# Minibinder design against a CBM20 domain-containing protein

The target was a CBM20 domain-containing protein from the Bacteroidota/Chlorobiota group.

Target sequence: MKKIKILICLLAVSTLFAQQKEFKVTIKVISEIEDSAKIYIVGNEKEFGKWNPAAVELEKINNKTWQKNFLFPANTTLEFKFTKGSWSNEALTNDKTVPSNYILKVERDTTFQTEISFWKEGTQPEKVFKGQITGTVKYHKNLEWEGLKPRDVIVWLPPGYEENINEKYPVLYMHDGQNIVDPKTSTFGIDWQIDEAADSLIKQNKIQPIIIVGIYNTEDRSSEYRNIDSGFVYMDFVINKLKPLIDKTYRTKPDKGNTANGGSSLAGLTSFMFVWEHPEVFSKAICMSPAFKIENIDYVSSVEKYDGEKKKIKMFFYNGGITLEEKLQVGVDEMIKALLSKGFELNKDLYFVKDKNAEHNESSWAKRIPEALELFFCK

Starting binder sequence: RRRRRRDRNRRRYQRRRRRMRQMLMFALLAVDAFLKARGDGGDDNKERRRRMEAIRDFLFRLALDYI

Backbone model:
């Protein structure tokens, strides 16, 4: 009798382990939209339509509420957005910008609820590639380096990465990586939309497929993104810890010609410093509204004093015109003048885009990203 | 457990940084708009203008750590 009861318990436990544990995930959206409009979930899993913005419609429950129930295995990482059926109608943040993807790890029955007050107003047809594949996101947690706080790194893999096993890719390293993926960690709840820009340009065959590496900042951001000791330690971390890890883990083209970095403001300065201090490792910099010379910062003088051979690098500079952008313009103008004096040429290896009506924000930088990507990664 | 606490602390930092940057950028826009609204033939009170310019410069200095 005791052996039979033990056997029954073991069989019950065995059947539970043989069944992969699944959890109910309820997705609920509250929004005030026109009566005929439909809301779709779009995301990484098949049940979210594999990034097809019109594949998975939410059920309208009342005049303000849409929802749908899903079943997912335990430990599935869900990544998703919402649309009205196209990327030209995707949900926006309360600041009317394109958000980072929502990320949810399936650990229990749960309800994800959000209120969407703003939607992109797309009147033009969105270009849609049949079999459109949004890139895969990988995380590297708590990377350590002596003299720095630990930080997370996110890797965006281009469409087709898993299928094209013999392909190797250029890499774009983006500072302030928390601003490219997660709306809850973005500085204004706004991302650069760099994953969407890259995905779209790749699918249109305007750029080659690329890997994007987002490097999260820390509380020491203002020291790590400057031409001081902490800033040089940060560059050492990227070159001697992070890049070797990325090149080992993913199918990269590790040479300087295929290695770029980018960022804005202080990170725009940092992005320039990577190509200036380490032109043998990084050859391309995207510098949005860069802090080259402002207050106690002056990196222009470092370029002016340089008397060596012309560095084999390319630089994309952008600046706006409103308030802080106006103050930053002096440093941008002086840096361009210094670079021209060192043999760089506008529209060859140095590019400058000005938007006199733009403020210092991620939405302005997001508008410029497609142009920078086309310039550095054109087919 | 330690990993989850680090993640929460990092998210709290990003939210605080976001709020501070928003406040400073709003204050900068307001001061800059005040200074520009006087135009070329604006306020002849040099002391008041110097005070507003000093406030703007102080706000720029504070904002530098959040941009």
């Amino acid at each position: 009798m005791k052996k039979i009861k033990i056997l029954i318990c073991l069989l019950a436990v065995s059947t539970l382990f043989a069944q992969q544990k699944e959890f109910k995930v309820t997705i609920k959206v509250i929004s005030e939209i026109e009566d005929s409009a439909k809301i779709y979930i779009v995301g990484n899993e098949k049940e979210f339509g594999k990034w097809n913005p019109a594949a998975v419609e939410l059920e309208k429950i009342n005049n303000k509420t849409w929802q749908k129930n899903f079943l997912f295995p335990a430990n599935t990482t869900l990544e998703f957005k919402f649309t009205k059926g196209s990327w030209s109608n995707e949900a926006l943040t309360n600041d009317k910008t394109v958000p980072s993807n929502y990320i949810l790890k399936v650990e229990r029955d749960t309800t994800f609820q959000t209120e969407i007050s703003f939607w992109k107003e797309g009147t033009q047809p969105e270009k849609v590639f049949k079999g459109q594949i949004t890139g895969t996101v990988k995380y590297h947690k708590n990377l350590e380096w002596e003299g720095l706080k630990p930080r997370d790194v996110i890797v965006w893999l281009p469409p087709g990465y898993e299928e094209n096993i013999n392909e190797k890719y250029p890499v774009l390293y983006m500072h302030d990586g928390q601003n490219i993926v997660d709306p809850k960690t973005s500085t204004f709840g706004i991302d650069w939309q760099i994953d969407e820009a890259a995905d779209s340009l790749i699918k249109q065959n305007k750029i080659q497929p690329i890997i994007i590496v987002g490097i999260y900042n820390t509380e020491d951001r203002s020291s790590e993104y400057r031409n001081i000791d902490s800033g040089f330690v940060y560059m050492d971390f990227v070159i001697n810890k992070l890049k070797p890890l990325i090149d080992k883990t993913y199918r990269t083209k590790p040479d300087k010609g295929n290695t770029a970095n980018g960022g804005s403001s202080l990170a725009g300065l940092t992005s320039f410093m990577f190509v200036w201090e380490h032109p043998e490792v990084f050859s391309k910099a995207i510098c949005m509204s860069p802090a080259f010379k402002i207050e106690n910062i002056d990196y222009v003088s470092s370029v002016e004093k340089y008397d060596g051979e012309k560095k084999k690098i390319k630089m994309f500079f952008y600046n706006g015109g409103i308030t802080l952008e106006e103050k930053l313009q002096v440093g941008v103008d002086e840096m361009i003048k210094a670079l021209l004096s060192k043999g760089f040429e506008l529209n060859k290896d140095l590019y400058f885009v000005k938007d006199k009506n733009a403020e210092h924000n991620e939405s302005s930088w997001a508008k410029r990203i497609p142009e920078a990507l086309e310039l550095f990664f054109c087919k | 457990r330690r990993r989850r606490r680090r993640d929460r602390n990092r998210r709290r930092y990003q939210r605080r940084r976001r709020r501070m940057r928003q406040m400073l950028m709003f204050a900068l826009l307001a001061v800059d708009a005040f200074l520009k609204a006087r135009g070329d033939g604006g306020d002849d009170n040099k002391e008041r203008r110097r005070r507003m310019e000093a406030i703007r410069d102080f706000l720029f200095r504070l904002a530098l750590d959040y941009i």

All structures and outcomes here came from a structure prediction model, and none was tested by experiment.

1. Ala27Gln was predicted to be tolerated, leaving binding about the same as in the starting design. This position in the binder's first helix made no steady contact with the target as either alanine or glutamine, so the longer, polar side chain apparently found no partner. The starting design remained the running best.

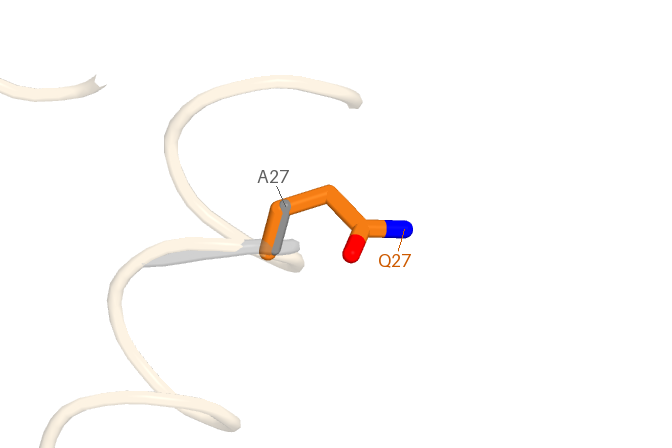
Ala27Gln, with no target residue close enough to be drawn; close-ups show the old side chain in gray, the new one in orange and target residues in blue. Dashes in these pictures mark polar contacts in a single prediction; a bond that most other predictions lack is treated as absent in the text.

2. Arg17Met/Leu64Asp/Ile67Gly was far less likely to bind, by the model, and was dropped. In the running best, Arg17 lay against the target's Arg221 despite their like charges, and Leu64, in the second helix, rested on the target's Arg226, Glu295 and Ile297. The C-terminal Ile67 fitted against the target's Ser265, Leu324 and His360, with its backbone hydrogen-bonded to Arg221 and Ser265. The variant could not be placed reliably on the target. Removing the terminal side chain and putting an acid near Glu295 were both plausible causes, but the three substitutions could not be judged separately.

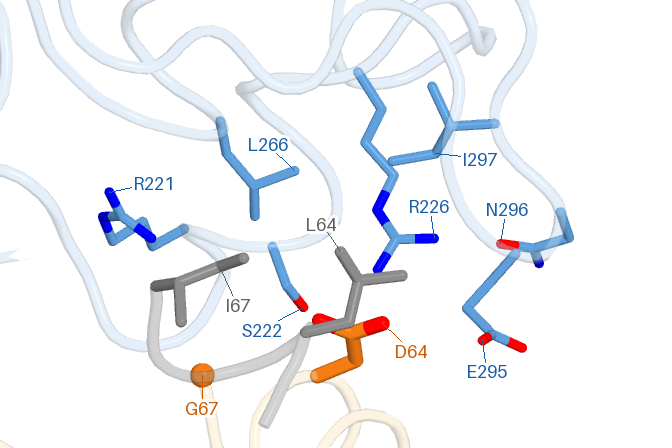
Ile67Gly and Leu64Asp laid onto the earlier pose, with target residues including Arg221, Arg226, Glu295 and Ile297.

3. Arg10Lys/Arg17Asn/Arg21Ser was predicted to be severely damaging and was not kept. All three arginines faced the target from the first helix. Arg10 had formed a salt bridge with the target's Asp152 and hydrogen bonds to Asn142 and the backbone of Pro150. Arg17 had rested on the target's Arg221, while Arg21 had lain on Phe188, paired with Glu362 and hydrogen-bonded to the backbone of His360. Lysine keeps the charge but lacks arginine's broad hydrogen-bonding group, and asparagine and serine are short and neutral. Those combined losses may explain why the model found no convincing binding mode.

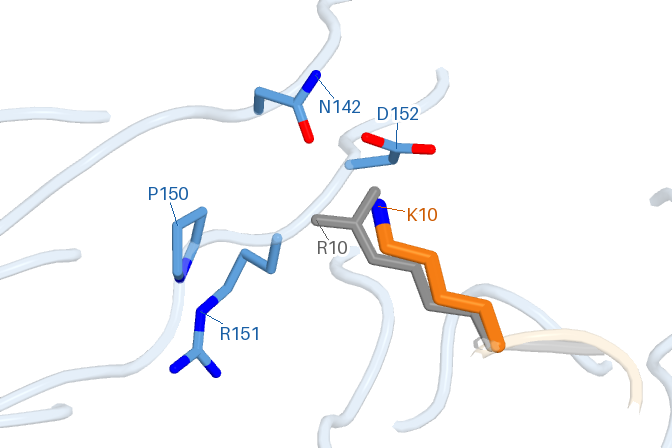
Arg10Lys laid onto the earlier pose, with the target's Asn142, Pro150, Arg151 and Asp152.

4. With Ile67Val, the binder was predicted to bind more weakly, so isoleucine stayed. Valine kept the backbone hydrogen bond to the target's Arg221 and the contact with His360, but no longer engaged Ser265 or Leu324. The binder also shifted. Its Leu28 settled on the target's Thr323, while its Arg10, Arg17 and Met25 lost contacts with the target's Pro150, Arg221 and Leu324, respectively. Valine is just one carbon smaller, which suggested that a close fit at the C-terminus helped to position the whole binder.

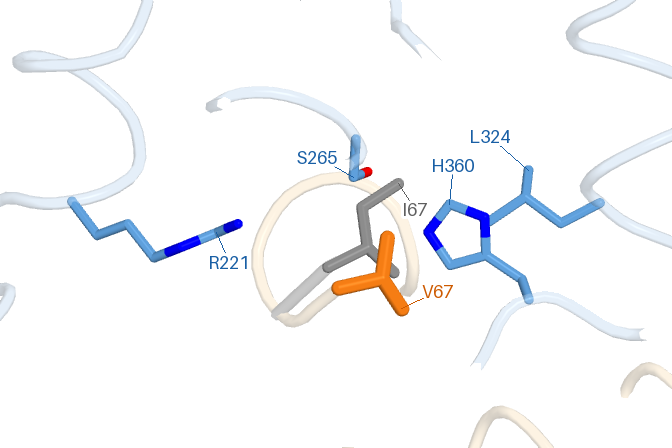
Ile67Val with the target's Arg221, Ser265, Leu324 and His360.

5. Leu29Phe/Arg61Gly/Ile67Thr was predicted to diminish binding and was set aside. Leu29 had sat against the target's Thr323 and Glu359, which the bulkier phenylalanine only grazed. Glycine gave up Arg61's contact with the target's Glu295 and, being flexible, may also have weakened the second helix. Thr67 hydrogen-bonded to the target's Ser265 and His360 and kept the backbone bond to Arg221, but lost the packing on Ser265 and Leu324. In the shifted pose, the binder's Leu64 left the target's Glu295 and reached Leu266, and the binder's Asp32 lost its hydrogen bond to Thr323. The new polar contacts apparently did not offset the losses, although no single substitution could be blamed.

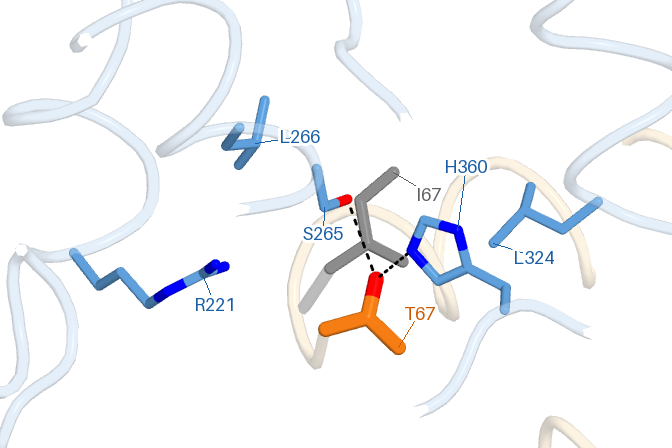
Ile67Thr with the target's Arg221, Ser265, Leu266, Leu324 and His360.

6. The Leu28Ala/Phe60Lys/Arg61Gln variant was predicted to bind far worse and was discarded. Leu28 had only brushed the target's Thr323, and Arg61 had lain against Glu295. Phe60 had covered the target's Thr323, Leu324 and Lys327, so lysine there replaced an aromatic ring with a positive charge close to another one. That seemed the likeliest source of trouble, but it was not tested alone, and the variant gave no trustworthy pose to inspect.

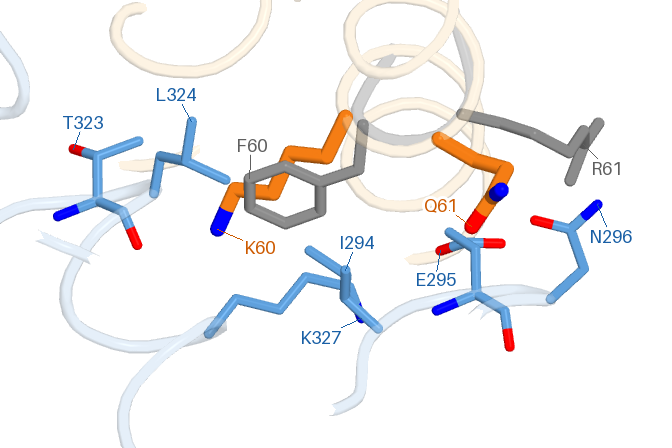
Phe60Lys and Arg61Gln laid onto the earlier pose, with target residues including Glu295, Thr323, Leu324 and Lys327.

7. Ile67Glu was predicted to bind much more weakly, and the running best was unchanged. This substitution alone left the model unable to settle on a complex. It put a carboxylate where isoleucine had nestled against the target's Ser265, Leu324 and His360, not far from Asp176. Burying a charge there was probably costly. Together with the valine result, this suggested that the site wanted a nonpolar side chain large enough to fill it.

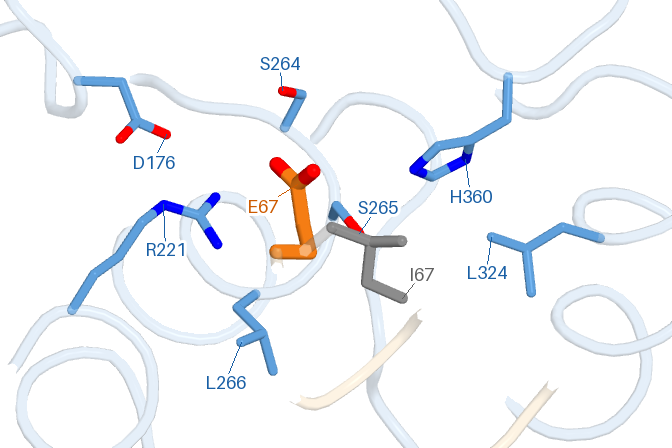
Ile67Glu laid onto the earlier pose, with target residues including Asp176, Ser265, Leu324 and His360.

8. Leu64Val was predicted to boost binding and became the running best. Valine kept leucine's contacts with the target's Glu295 and Ile297, and traded Arg226 for Ile294. The pose shifted, bringing the binder's Phe34 and Ile55 onto Leu16 and Cys9 in the target's N-terminal helix. Meanwhile the binder's Tyr13 lost its hydrogen bond to the backbone of the target's Thr218, and Ile67 moved off His360. A compact nonpolar side chain may have suited the two target isoleucines better, though the gain could also have come from the repositioning.

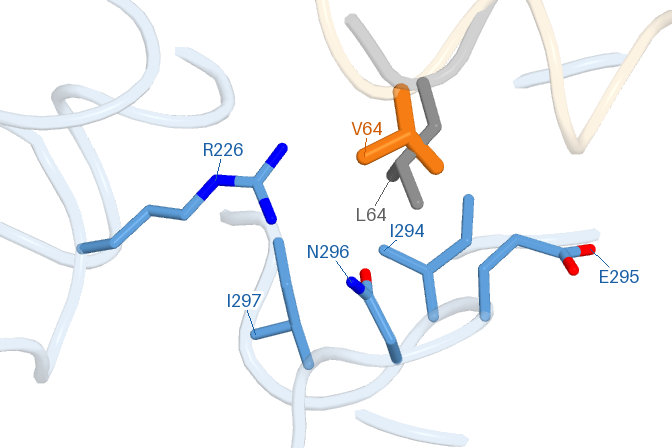
Leu64Val with the target's Arg226, Ile294, Glu295, Asn296 and Ile297.

9. Asn9Ser/Ala30Gln/Ala63Ile was predicted to be advantageous, and all three substitutions joined Val64 in the running best. Asn9 had scarcely reached the target's Glu219, whereas serine formed a hydrogen bond with it. Ala30 had only skimmed the target's Val13 and Phe17, and the longer glutamine lay against Phe17. Ile63 lightly touched the target's Leu324, where alanine had made no lasting contact. Elsewhere, the binder's Asp7 moved away from the like-charged Asp152 of the target, and the binder's Phe34 lost its contact with Leu16. Several small gains may have added up, but none was isolated.

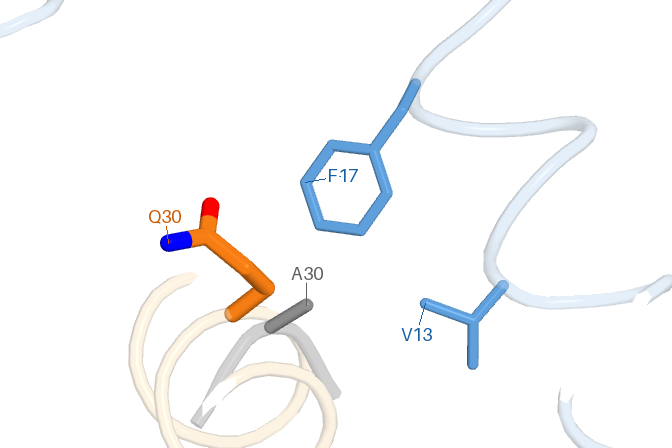
Ala30Gln with the target's Val13 and Phe17.

10. Arg3Phe/Arg8Leu/Met52Leu made no appreciable difference to predicted binding and was not carried forward. Near the start of the first helix, Arg3 had only grazed the target's Asn142 and Arg8 had no steady partner. Neither hydrophobic replacement engaged the target. In the second helix, leucine lost Met52's contact with the target's Leu16, which suggested that this contact contributed little.

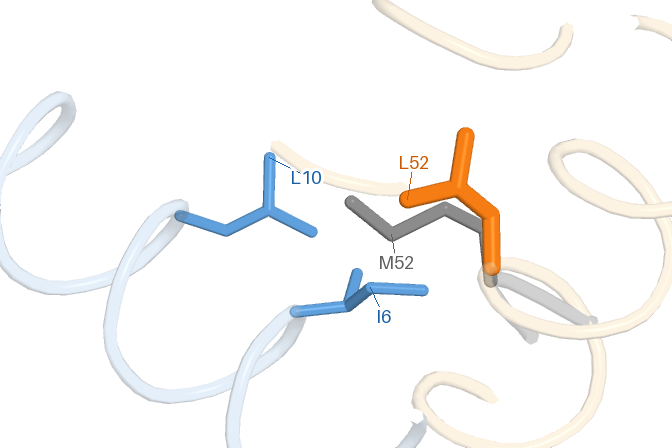
Met52Leu with the target's Ile6 and Leu10.

11. By the model, Arg3Phe/Arg16Leu/Arg17Met was much less likely to bind, and it was rejected. No reliable pose emerged. Arg3 had been marginal and Arg16 had made no steady target contact, but Arg17 had lain against the target's Phe188 and Arg221 in the running best. Phe3 had already appeared in a tolerated variant, while Arg17 had been replaced in other badly affected ones. Suspicion therefore fell on position 17, though this combination could not establish it.

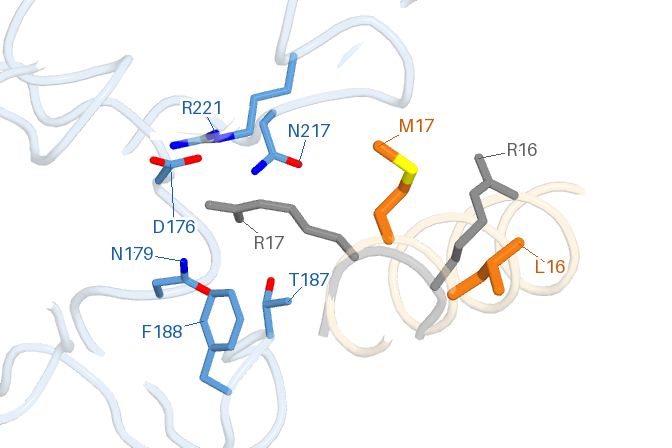
Arg17Met and Arg16Leu laid onto the earlier pose, with target residues including Thr187, Phe188, Asn217 and Arg221.

12. Leu29Arg was predicted to be tolerated but no better, so leucine was retained. Leucine had rested on the target's Thr323, whereas arginine lay along Glu359 and formed a salt bridge with it. The binder's Asp32 also lost its hydrogen bond to the target's Thr323. The new charge pair seemed roughly to balance what was given up.

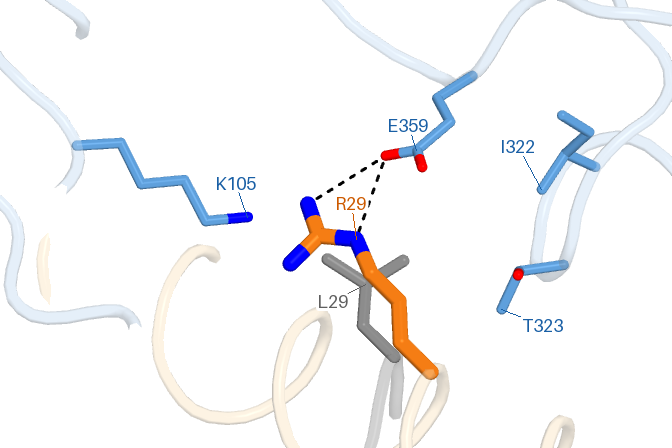
Leu29Arg with the target's Lys105, Ile322, Thr323 and Glu359.

13. Arg17Met on its own was predicted to bind worse and was not adopted. Methionine removed the like-charge pairing with the target's Arg221, but held on to neither that residue nor Phe188. Along the same helix, the binder's Ser9 and Arg10 lost hydrogen bonds to the target's Glu219 and Pro150 backbone. The binder's Arg21 left Phe188, and its Asp7 again approached Asp152. Arginine's long side chain and flat tip can stack against aromatic rings and other arginines, which may have outweighed the repulsion. The loss was smaller than in variant 11, so the accompanying substitutions probably added to the damage there, in a way their contacts did not explain.

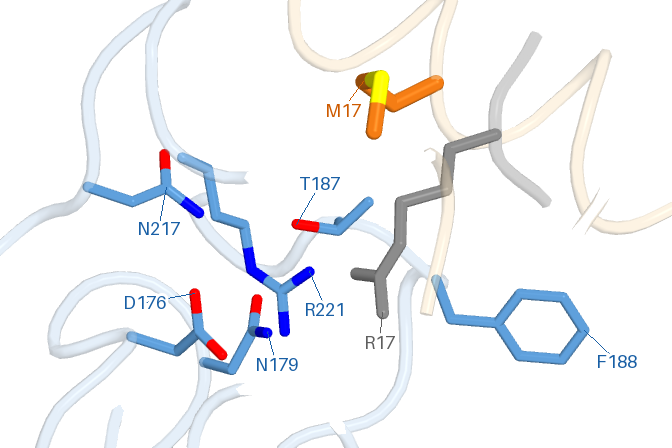
Arg17Met with the target's Asp176, Asn179, Thr187, Phe188, Asn217 and Arg221.

The best design overall was variant 9, which carried Asn9Ser/Ala30Gln/Ala63Ile/Leu64Val. It was predicted to bind far better than the starting design, with a confidently modelled interface.

Final binder sequence: RRRRRRDRSRRRYQRRRRRMRQMLMFALLQVDAFLKARGDGGDDNKERRRRMEAIRDFLFRLIVDYI

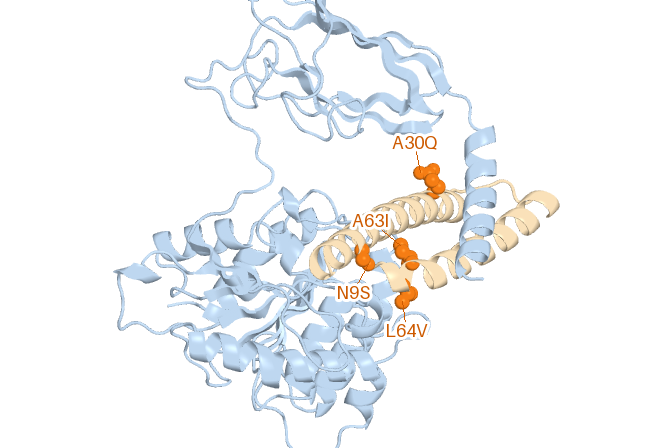
The final complex, with the target in pale blue, the binder in pale orange and the side chains that differ from the start as orange spheres.

For this target, the predictions favored nonpolar side chains of the right size at the binder's C-terminal end: isoleucine at 67 against the target's Ser265 and Leu324, and the smaller valine at 64 against Ile294 and Ile297. On the first helix they favored arginine at 17, against the target's Phe188 and Arg221. Evidence from combined substitutions also supported keeping Phe60 on the target's Leu324 and Lys327, and Arg10 and Arg21 paired with its Asp152 and Glu362. Ser9, Gln30 and Ile63 were favored as a group. Position 29 accepted leucine or arginine, and positions 3, 8, 27 and 52 appeared permissive. The predictions argued against shrinking or charging residue 67 and against replacing Arg17 merely to relieve a like-charge contact. Less directly, they also discouraged charged side chains at 60 and 64.